The starting design is a nanobody modelled against a thioesterase, with its CDR3 lying along a target strand and its framework and CDR2 cradling a neighbouring loop and short helix.

Target sequence: MTIDISNPSDPSEWTVSTDITVNWGDMDALGHVNHSVFATWMETARMMYFTKVGMMEIYENSNIGPILARIEVDYKFPIVYPDVVKVRTSVSRIGNSSFDMAYQISSLAKEGEVAAVGKVVGVLVDYDTGKPIPIPDELRNSIIEFEGGNISD

Starting nanobody: EVQLLESGGGEVQPGGSLRLSCAASGFTFSEFYMSWYRQAPGKQREWVSTIEDDGSKYYAESVKGRFTISRDNAKNTLYLQMSSLRAEDTAVYYCARNHTEKIGNRHFFGNKVWGQGTLVTVKP

Modelled complex:
């Protein structure tokens, strides 16, 4: 089964990219980076995205912010120390209260080969009530502008 | 003022080679991803290759193994070495700077800055 995301080969099609050094301690007893570490790498890129589009400012001012509903990762090959991973993300879909983010994780030691692809489904919630709320127009428009209009509803 | 100036286009026989250059000015070249795109008559502009600031290289499947992207940061110049050229490679080739904002080691991609293009014609 393959996660259904757009996975362009041109790294500049992703709106956020960050380089993360692989640490010796990221590896588990089987001699490669543990699968759970990939989710932490995805979180780092996701927080950069949220900060850029103003999601974190909204959270700080109004207690409205994201929560994950689903995370999916397809692992293509294991990552081992030493390496640097390039973690890339974009918002691929915006719904009423939800959004999808696509991810690509590539290995510098393997000359940029894609080691994993991922998808996150996030939901905007009011943390005072615990209930989903519609994405405010200003946040929705900020994301659409940042993506250059390449988003599905 | 950001400027990108492509050169090296021309006519070539099938199976031949060309080297394209893109002279860059008006920005700190070494900090940016750089790309080549191409546009054949009547078709949409398509991505050919990207090179990152750290030298990592990426190619469209249609050119992989035949084209080599490179950069010389001391000369502020992007290159595309094309070999085993085919008729379908005929296009105007554009140099592009790929992002408008960098914060530390993190890149945020926005609208591209484009050169004027250089024509490559592979004779039938």
């Amino acid at each position: 089964m393959t996660i259904d995301i757009s996975n362009p080969s041109d790294p500049s099609e992703w709106t956020v990219s960050t380089d993360i050094t692989v640490n010796w301690g990221d590896m588990d007893a089987l001699g490669h980076v543990n699968h759970s570490v990939f989710a932490t790498w995805m979180e780092t890129a996701r927080m950069m995205y949220f900060t850029k589009v103003g999601m974190m400012e909204i959270y700080e001012n109004s207690n409205i912010g994201p929560i994950l509903a689903r995370i999916e990762v397809d692992y293509k090959f294991p990552i081992v120390y030493p390496d640097v991973v390039k973690v890339r993300t974009s918002v691929s879909r915006i719904g009423n209260s939800s959004f999808d983010m696509a991810y690509q994780i590539s290995s510098l030691a393997k000359e940029g080969e894609v080691a994993a692809v991922g998808k996150v489904v996030g939901v905007l919630v009011d943390y005072d009530t615990g209930k989903p709320i519609p994405i405010p127009d200003e946040l929705r428009n900020s994301i659409i502008e940042f993506e250059g209009g390449n988003i599905s509803d | 003022e950001v400027q990108l100036l492509e050169s090296g286009g021309g006519e070539v026989q099938p199976g031949g080679s060309l080297r394209l250059s893109c002279a860059a000015s008006g920005f700190t070249f070494s900090e940016f991803y750089m790309s080549w795109y191409r546009q054949a008559p009547g078709k949409q502009r398509e991505w050919v290759s990207t090179i990152e600031d750290d030298g990592s290289k990426y190619y469209a499947e249609s050119v992989k193994g035949r084209f080599t992207i490179s950069r010389d940061n001391a000369k502020n110049t992007l290159y595309l070495q094309m070999s085993s050229l085919r008729a379908e490679d005929t296009a105007v080739y554009y140099c592009a700077r790929n992002h408008t904002e960098k914060i530390g080691n993190r890149h945020f991609f926005g609208n591209k800055v484009w050169g004027q293009g250089t024509l490559v014609t592979v004779k039938p």

Numbering runs sequentially along each chain, without an antibody scheme. Binder Y37, W47 and T50 hydrogen-bond to target D10, while binder Y33 and Y58 rest against target P11. All structures and outcomes here are computed rather than measured, with each effect judged by comparing predicted interfaces. Each design is made from the running best, initially this nanobody.

What does E101Y+H107Y do in CDR3?

Result: It comes out behind the start in the prediction. Binder E101 originally forms a salt bridge with target K52, and binder H107 pairs backbones with target S17. Tyrosine cannot keep that salt bridge, which may matter, but the design has no reliable placement from which to read new contacts.

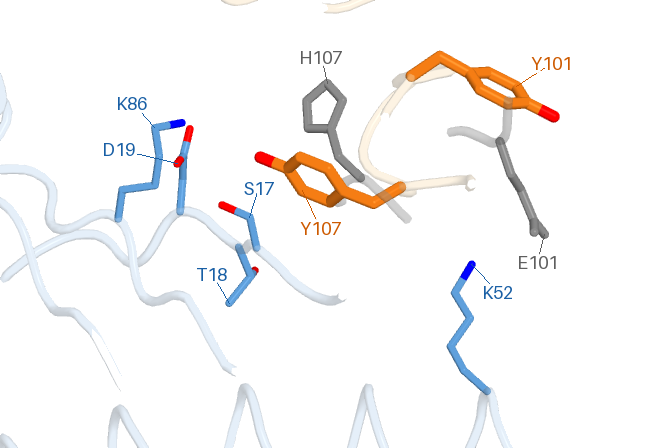
E101Y+H107Y near target S17, D19 and K52, with old side chains gray, new ones orange and target residues blue. Only one of the repeated predictions is pictured each time, with dashes for its possible hydrogen bonds; the discussion ignores those that don't recur across predictions.

How does S56M+H107L fare, spanning CDR2 and CDR3?

Result: The prediction puts it behind. Binder S56 only grazes target K86 and L108 beforehand. Both replacements are hydrophobic, and leucine could in principle keep the backbone bond to target S17. With the new pose uncertain, the cause remains open.

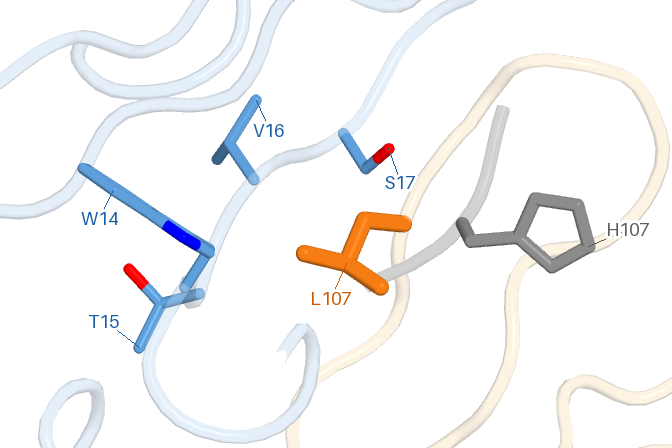
H107L beside target W14 through S17.

What follows from E52V+F109D, in the same two loops?

Result: This design comes out behind in the prediction. Valine cannot make binder E52's salt bridges to target K86 and R88, and aspartate puts a charge where binder F109 lies against target S12 and T15. Either could be costly, though no dependable pose emerges.

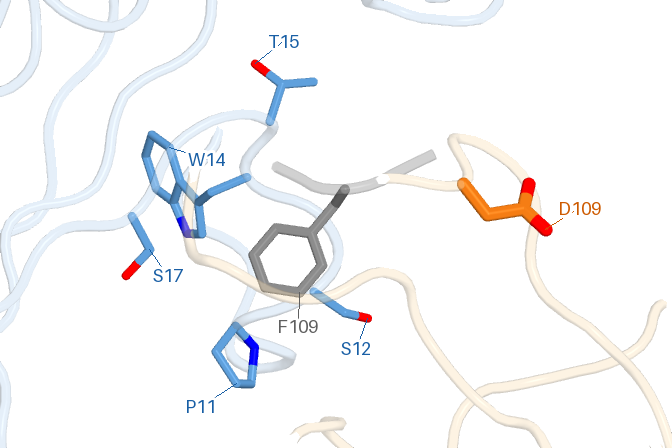
F109D laid onto the earlier pose, near target S12, W14 and T15.

What about T50W+E52Q, both in CDR2?

Result: It also falls behind in the prediction. Binder T50 hydrogen-bonds to target D10 and touches P11, where tryptophan may be too bulky. Glutamine removes the charge facing target K86 and R88. The binder's placement is doubtful, so both explanations are inferences.

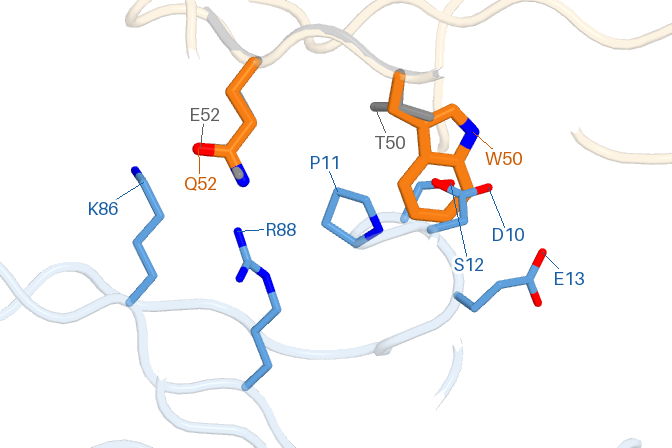
T50W+E52Q laid onto the earlier pose, near target D10, P11, K86 and R88.

How does F108E in CDR3 compare?

Result: It comes out about level in the prediction, and the start remains the running best. The ring's packing against target V16, M48 and K52 gives way to a salt bridge with K52. Binder F109 gains target F146 but loses its S12 contact and backbone bond to T15. Gains and losses may roughly cancel.

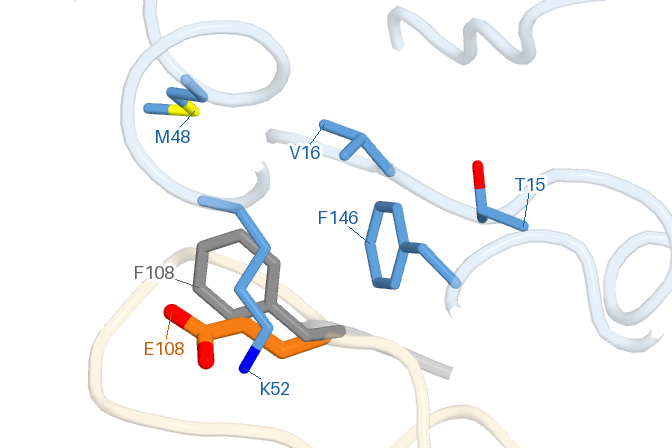
F108E among target V16, M48, K52 and F146.

What happens with H107R+F109I in CDR3?

Result: It comes out far ahead in the prediction and becomes the running best. Binder R107 keeps the backbone bond to target S17 and adds a salt bridge to D19, despite the positive K86 nearby. Binder I109 retains the contacts with target S12 and T15 and also reaches V16. Elsewhere, binder E52 gains target P11 and binder F108 gains target F146. Charge pairing and isoleucine's preference for strands may both help, but their shares cannot be separated.

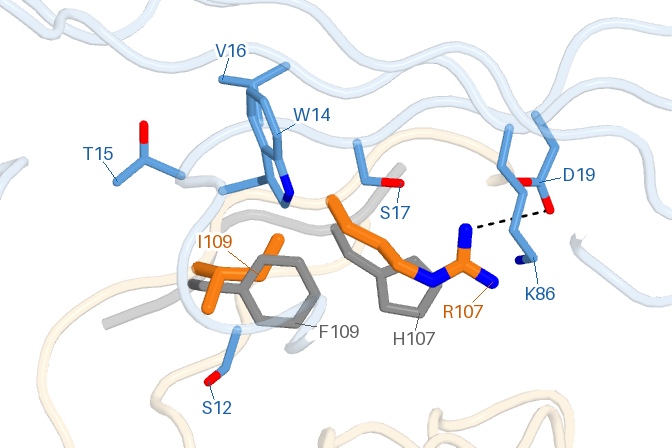
H107R+F109I along target T15, V16, S17 and D19.

Where does F32D in CDR1 land?

Result: Ahead in the prediction, so it joins the running best. Neither residue makes steady contact with the target, and the contacts do not explain the gain.

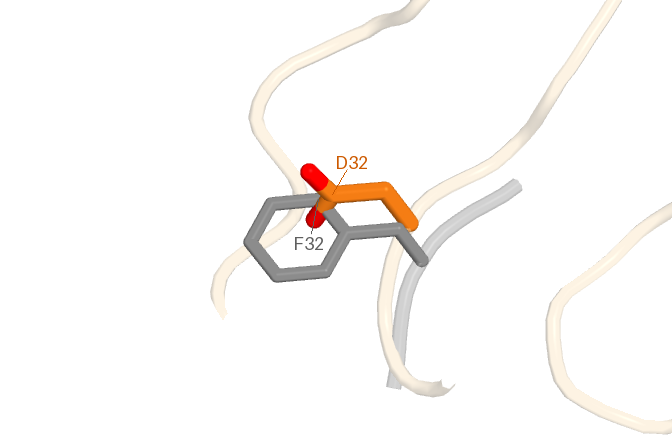
F32D, with no target residue close enough to draw.

What does I109V+G110R do in CDR3?

Result: The pair comes out behind in the prediction. The shorter valine keeps the backbone bond to target T15 but loses the packing against S12, T15 and V16. Binder G110 has no steady contact, whereas arginine touches target F146 and approaches the positive K52. Lost packing, repulsion or both may be responsible.

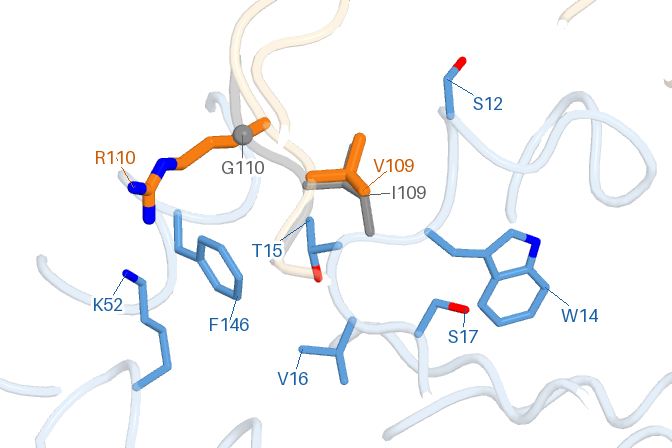
I109V+G110R near target T15, V16, K52 and F146.

How does N105G+F108R fare in that loop?

Result: The prediction places it far behind. Glycine loses binder N105's hydrogen bonds to target D19. Binder R108 leaves the target's V16, M48, K52 and F146 patch for E13, T15 and E147. The pose shifts, and binder R107 loses its backbone bond to target S17. A more flexible loop or a positive charge unsuited to that patch could each upset the strand pairing.

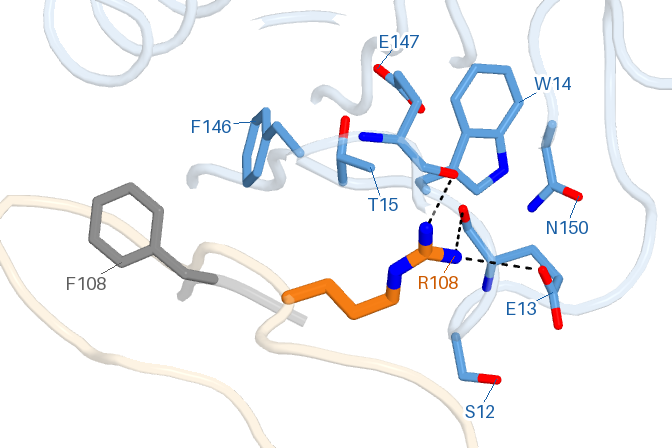
F108R near target E13, T15 and E147, with the old binder laid onto the new pose.

What is the effect of K112N, late in CDR3?

Result: This single change comes out far behind in the prediction. Lysine hydrogen-bonds to target S12, while asparagine finds no steady partner. New contacts elsewhere, including binder Y37 with target S12, do not compensate, suggesting that lysine's reach or charge matters.

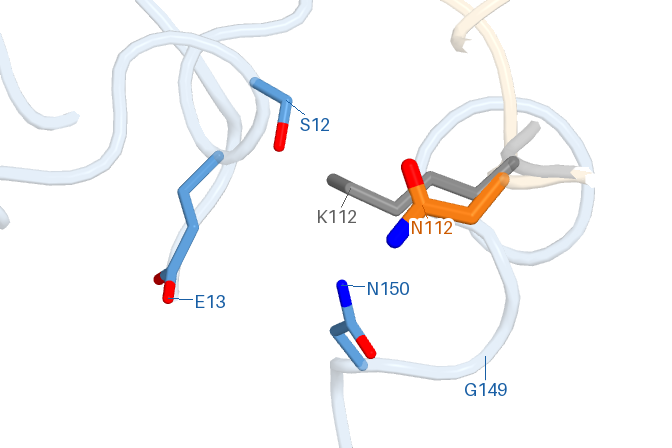
K112N near target S12 and E13.

How does I109Q in CDR3 compare?

Result: It lands behind in the prediction. Glutamine keeps the backbone bond to target T15 but trades packing against S12, T15 and V16 for W14. Binder D54 also loses its salt bridge to target K86. A flexible polar side chain seems to fit less well than a branched hydrophobic one.

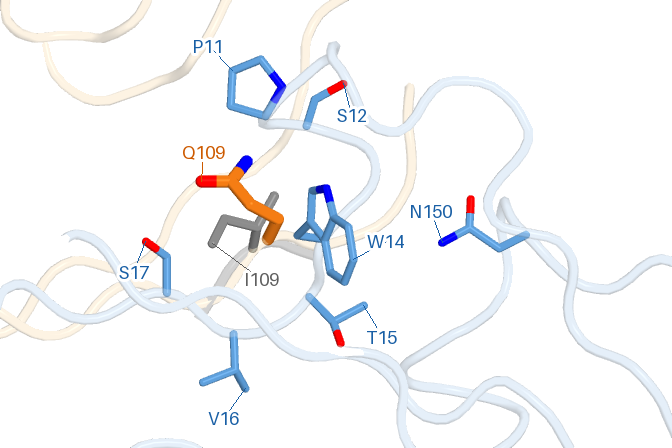
I109Q beside target S12, W14, T15 and V16.

What about S35Y+I109V, in CDR1 and CDR3?

Result: It comes out far behind in the prediction. Binder S35 only brushes target D10 and S12, yet tyrosine may crowd that space. Valine again shortens the side chain facing target T15 and V16. Without a trustworthy pose, neither change can be singled out.

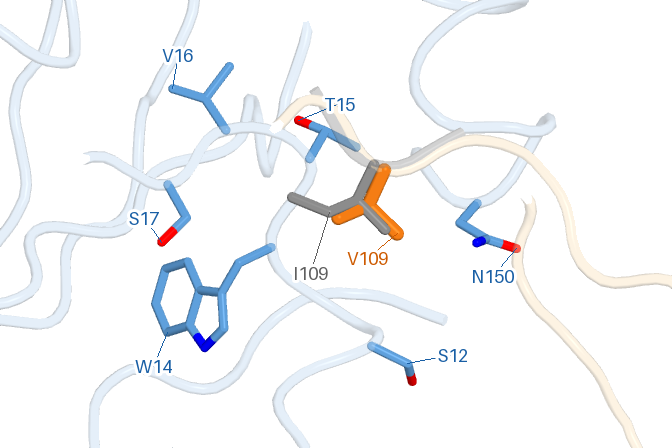
I109V beside target S12, T15 and V16.

What follows from N98A+R106T in CDR3?

Result: The design comes out ahead in the prediction, and both changes enter the running best. Binder position 98 skims target S12 before and after. Binder T106 keeps arginine's contact with target M48 and adds a hydrogen bond to T18, a natural role for its hydroxyl. Target E13 gains a hydrogen bond from binder Y37 and a salt bridge from K112, though binder N105 loses a bond to target D19. The added polar contacts plausibly explain the pair's gain.

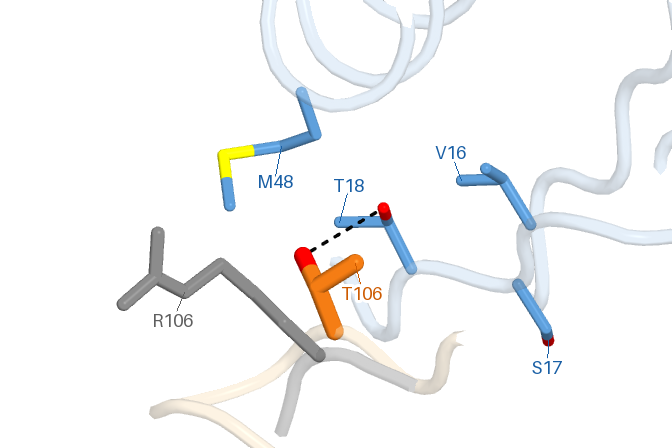
R106T near target T18 and M48.

Where does T106A+F108Y in CDR3 land?

Result: About level in the prediction, leaving the running best unchanged. Alanine still touches target M48 but gives up the bond to T18. Tyrosine preserves the ring's packing and adds a hydrogen bond to the backbone of target M48. Binder N105 moves its backbone bond from target D19 to T18. These effects may offset one another, or each may be small.

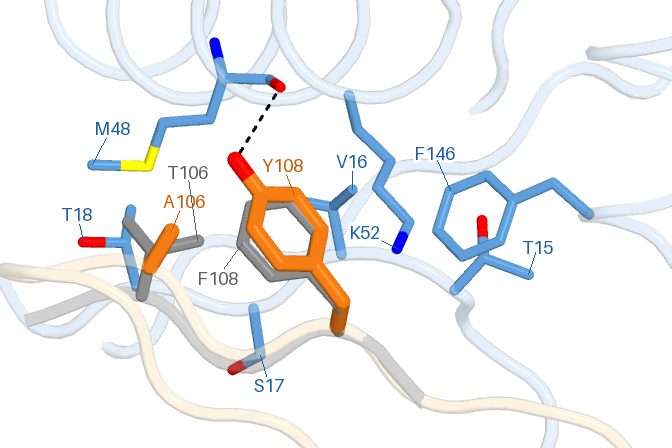
T106A+F108Y near target V16, T18, M48 and F146.

What does E52Y do in CDR2?

Result: It comes out behind in the prediction. Tyrosine still touches target P11, but a hydrogen bond to R88 replaces the salt bridges to K86 and R88. Binder Y33 and T50 also lose target P11. This basic patch appears to prefer a negative partner.

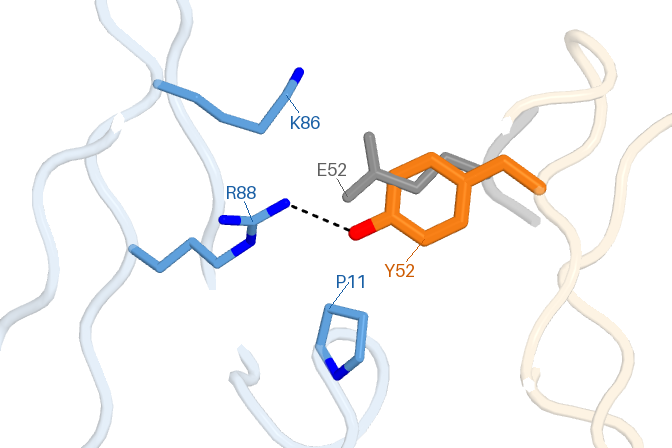
E52Y near target P11, K86 and R88.

The best design overall carries F32D+N98A+R106T+H107R+F109I. It comes out far ahead of the start in the prediction, with a confidently modelled interface.

Final nanobody: EVQLLESGGGEVQPGGSLRLSCAASGFTFSEDYMSWYRQAPGKQREWVSTIEDDGSKYYAESVKGRFTISRDNAKNTLYLQMSSLRAEDTAVYYCARAHTEKIGNTRFIGNKVWGQGTLVTVKP

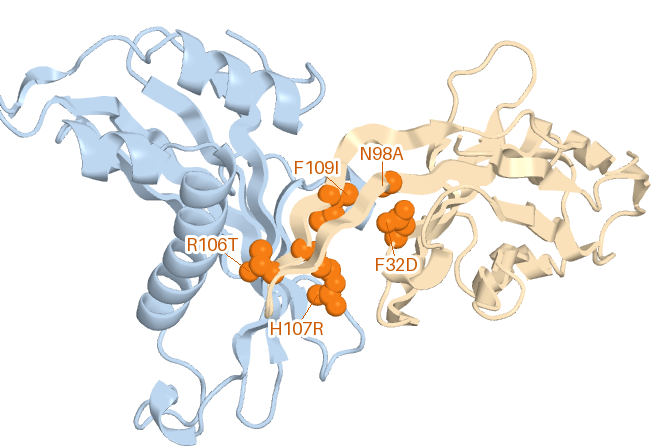
The final complex, with the target pale blue, the binder pale orange and side chains that differ from the start as orange spheres.

The predictions favor a binder whose CDR3 positions 105, 107 and 109 pair backbones with target D19, S17 and T15. Along that strand, they favor R107 reaching target D19 together with a branched, hydrophobic I109 against target T15 and V16. Binder position 106 can be small beside target M48. Binder position 108 suits an aromatic ring against target V16, M48, K52 and F146, although glutamate is tolerated in the starting design.

Around this core, the predictions favor acidic binder E52 facing target K86 and R88, and long, positive binder K112 reaching target S12 and E13. Binder Y33, Y37, W47, T50 and Y58 supply rings and hydrogen bonds around target D10 and P11. Binder D32 is favored without an evident contact.

The clearest changes to avoid are E52Y, I109Q and K112N, each behind on its own. Paired changes suggest, less certainly, avoiding bulk at binder positions 35 and 50, loss of the charge at 101, glycine at 105, arginine at 108 or 110, and valine or aspartate at 109.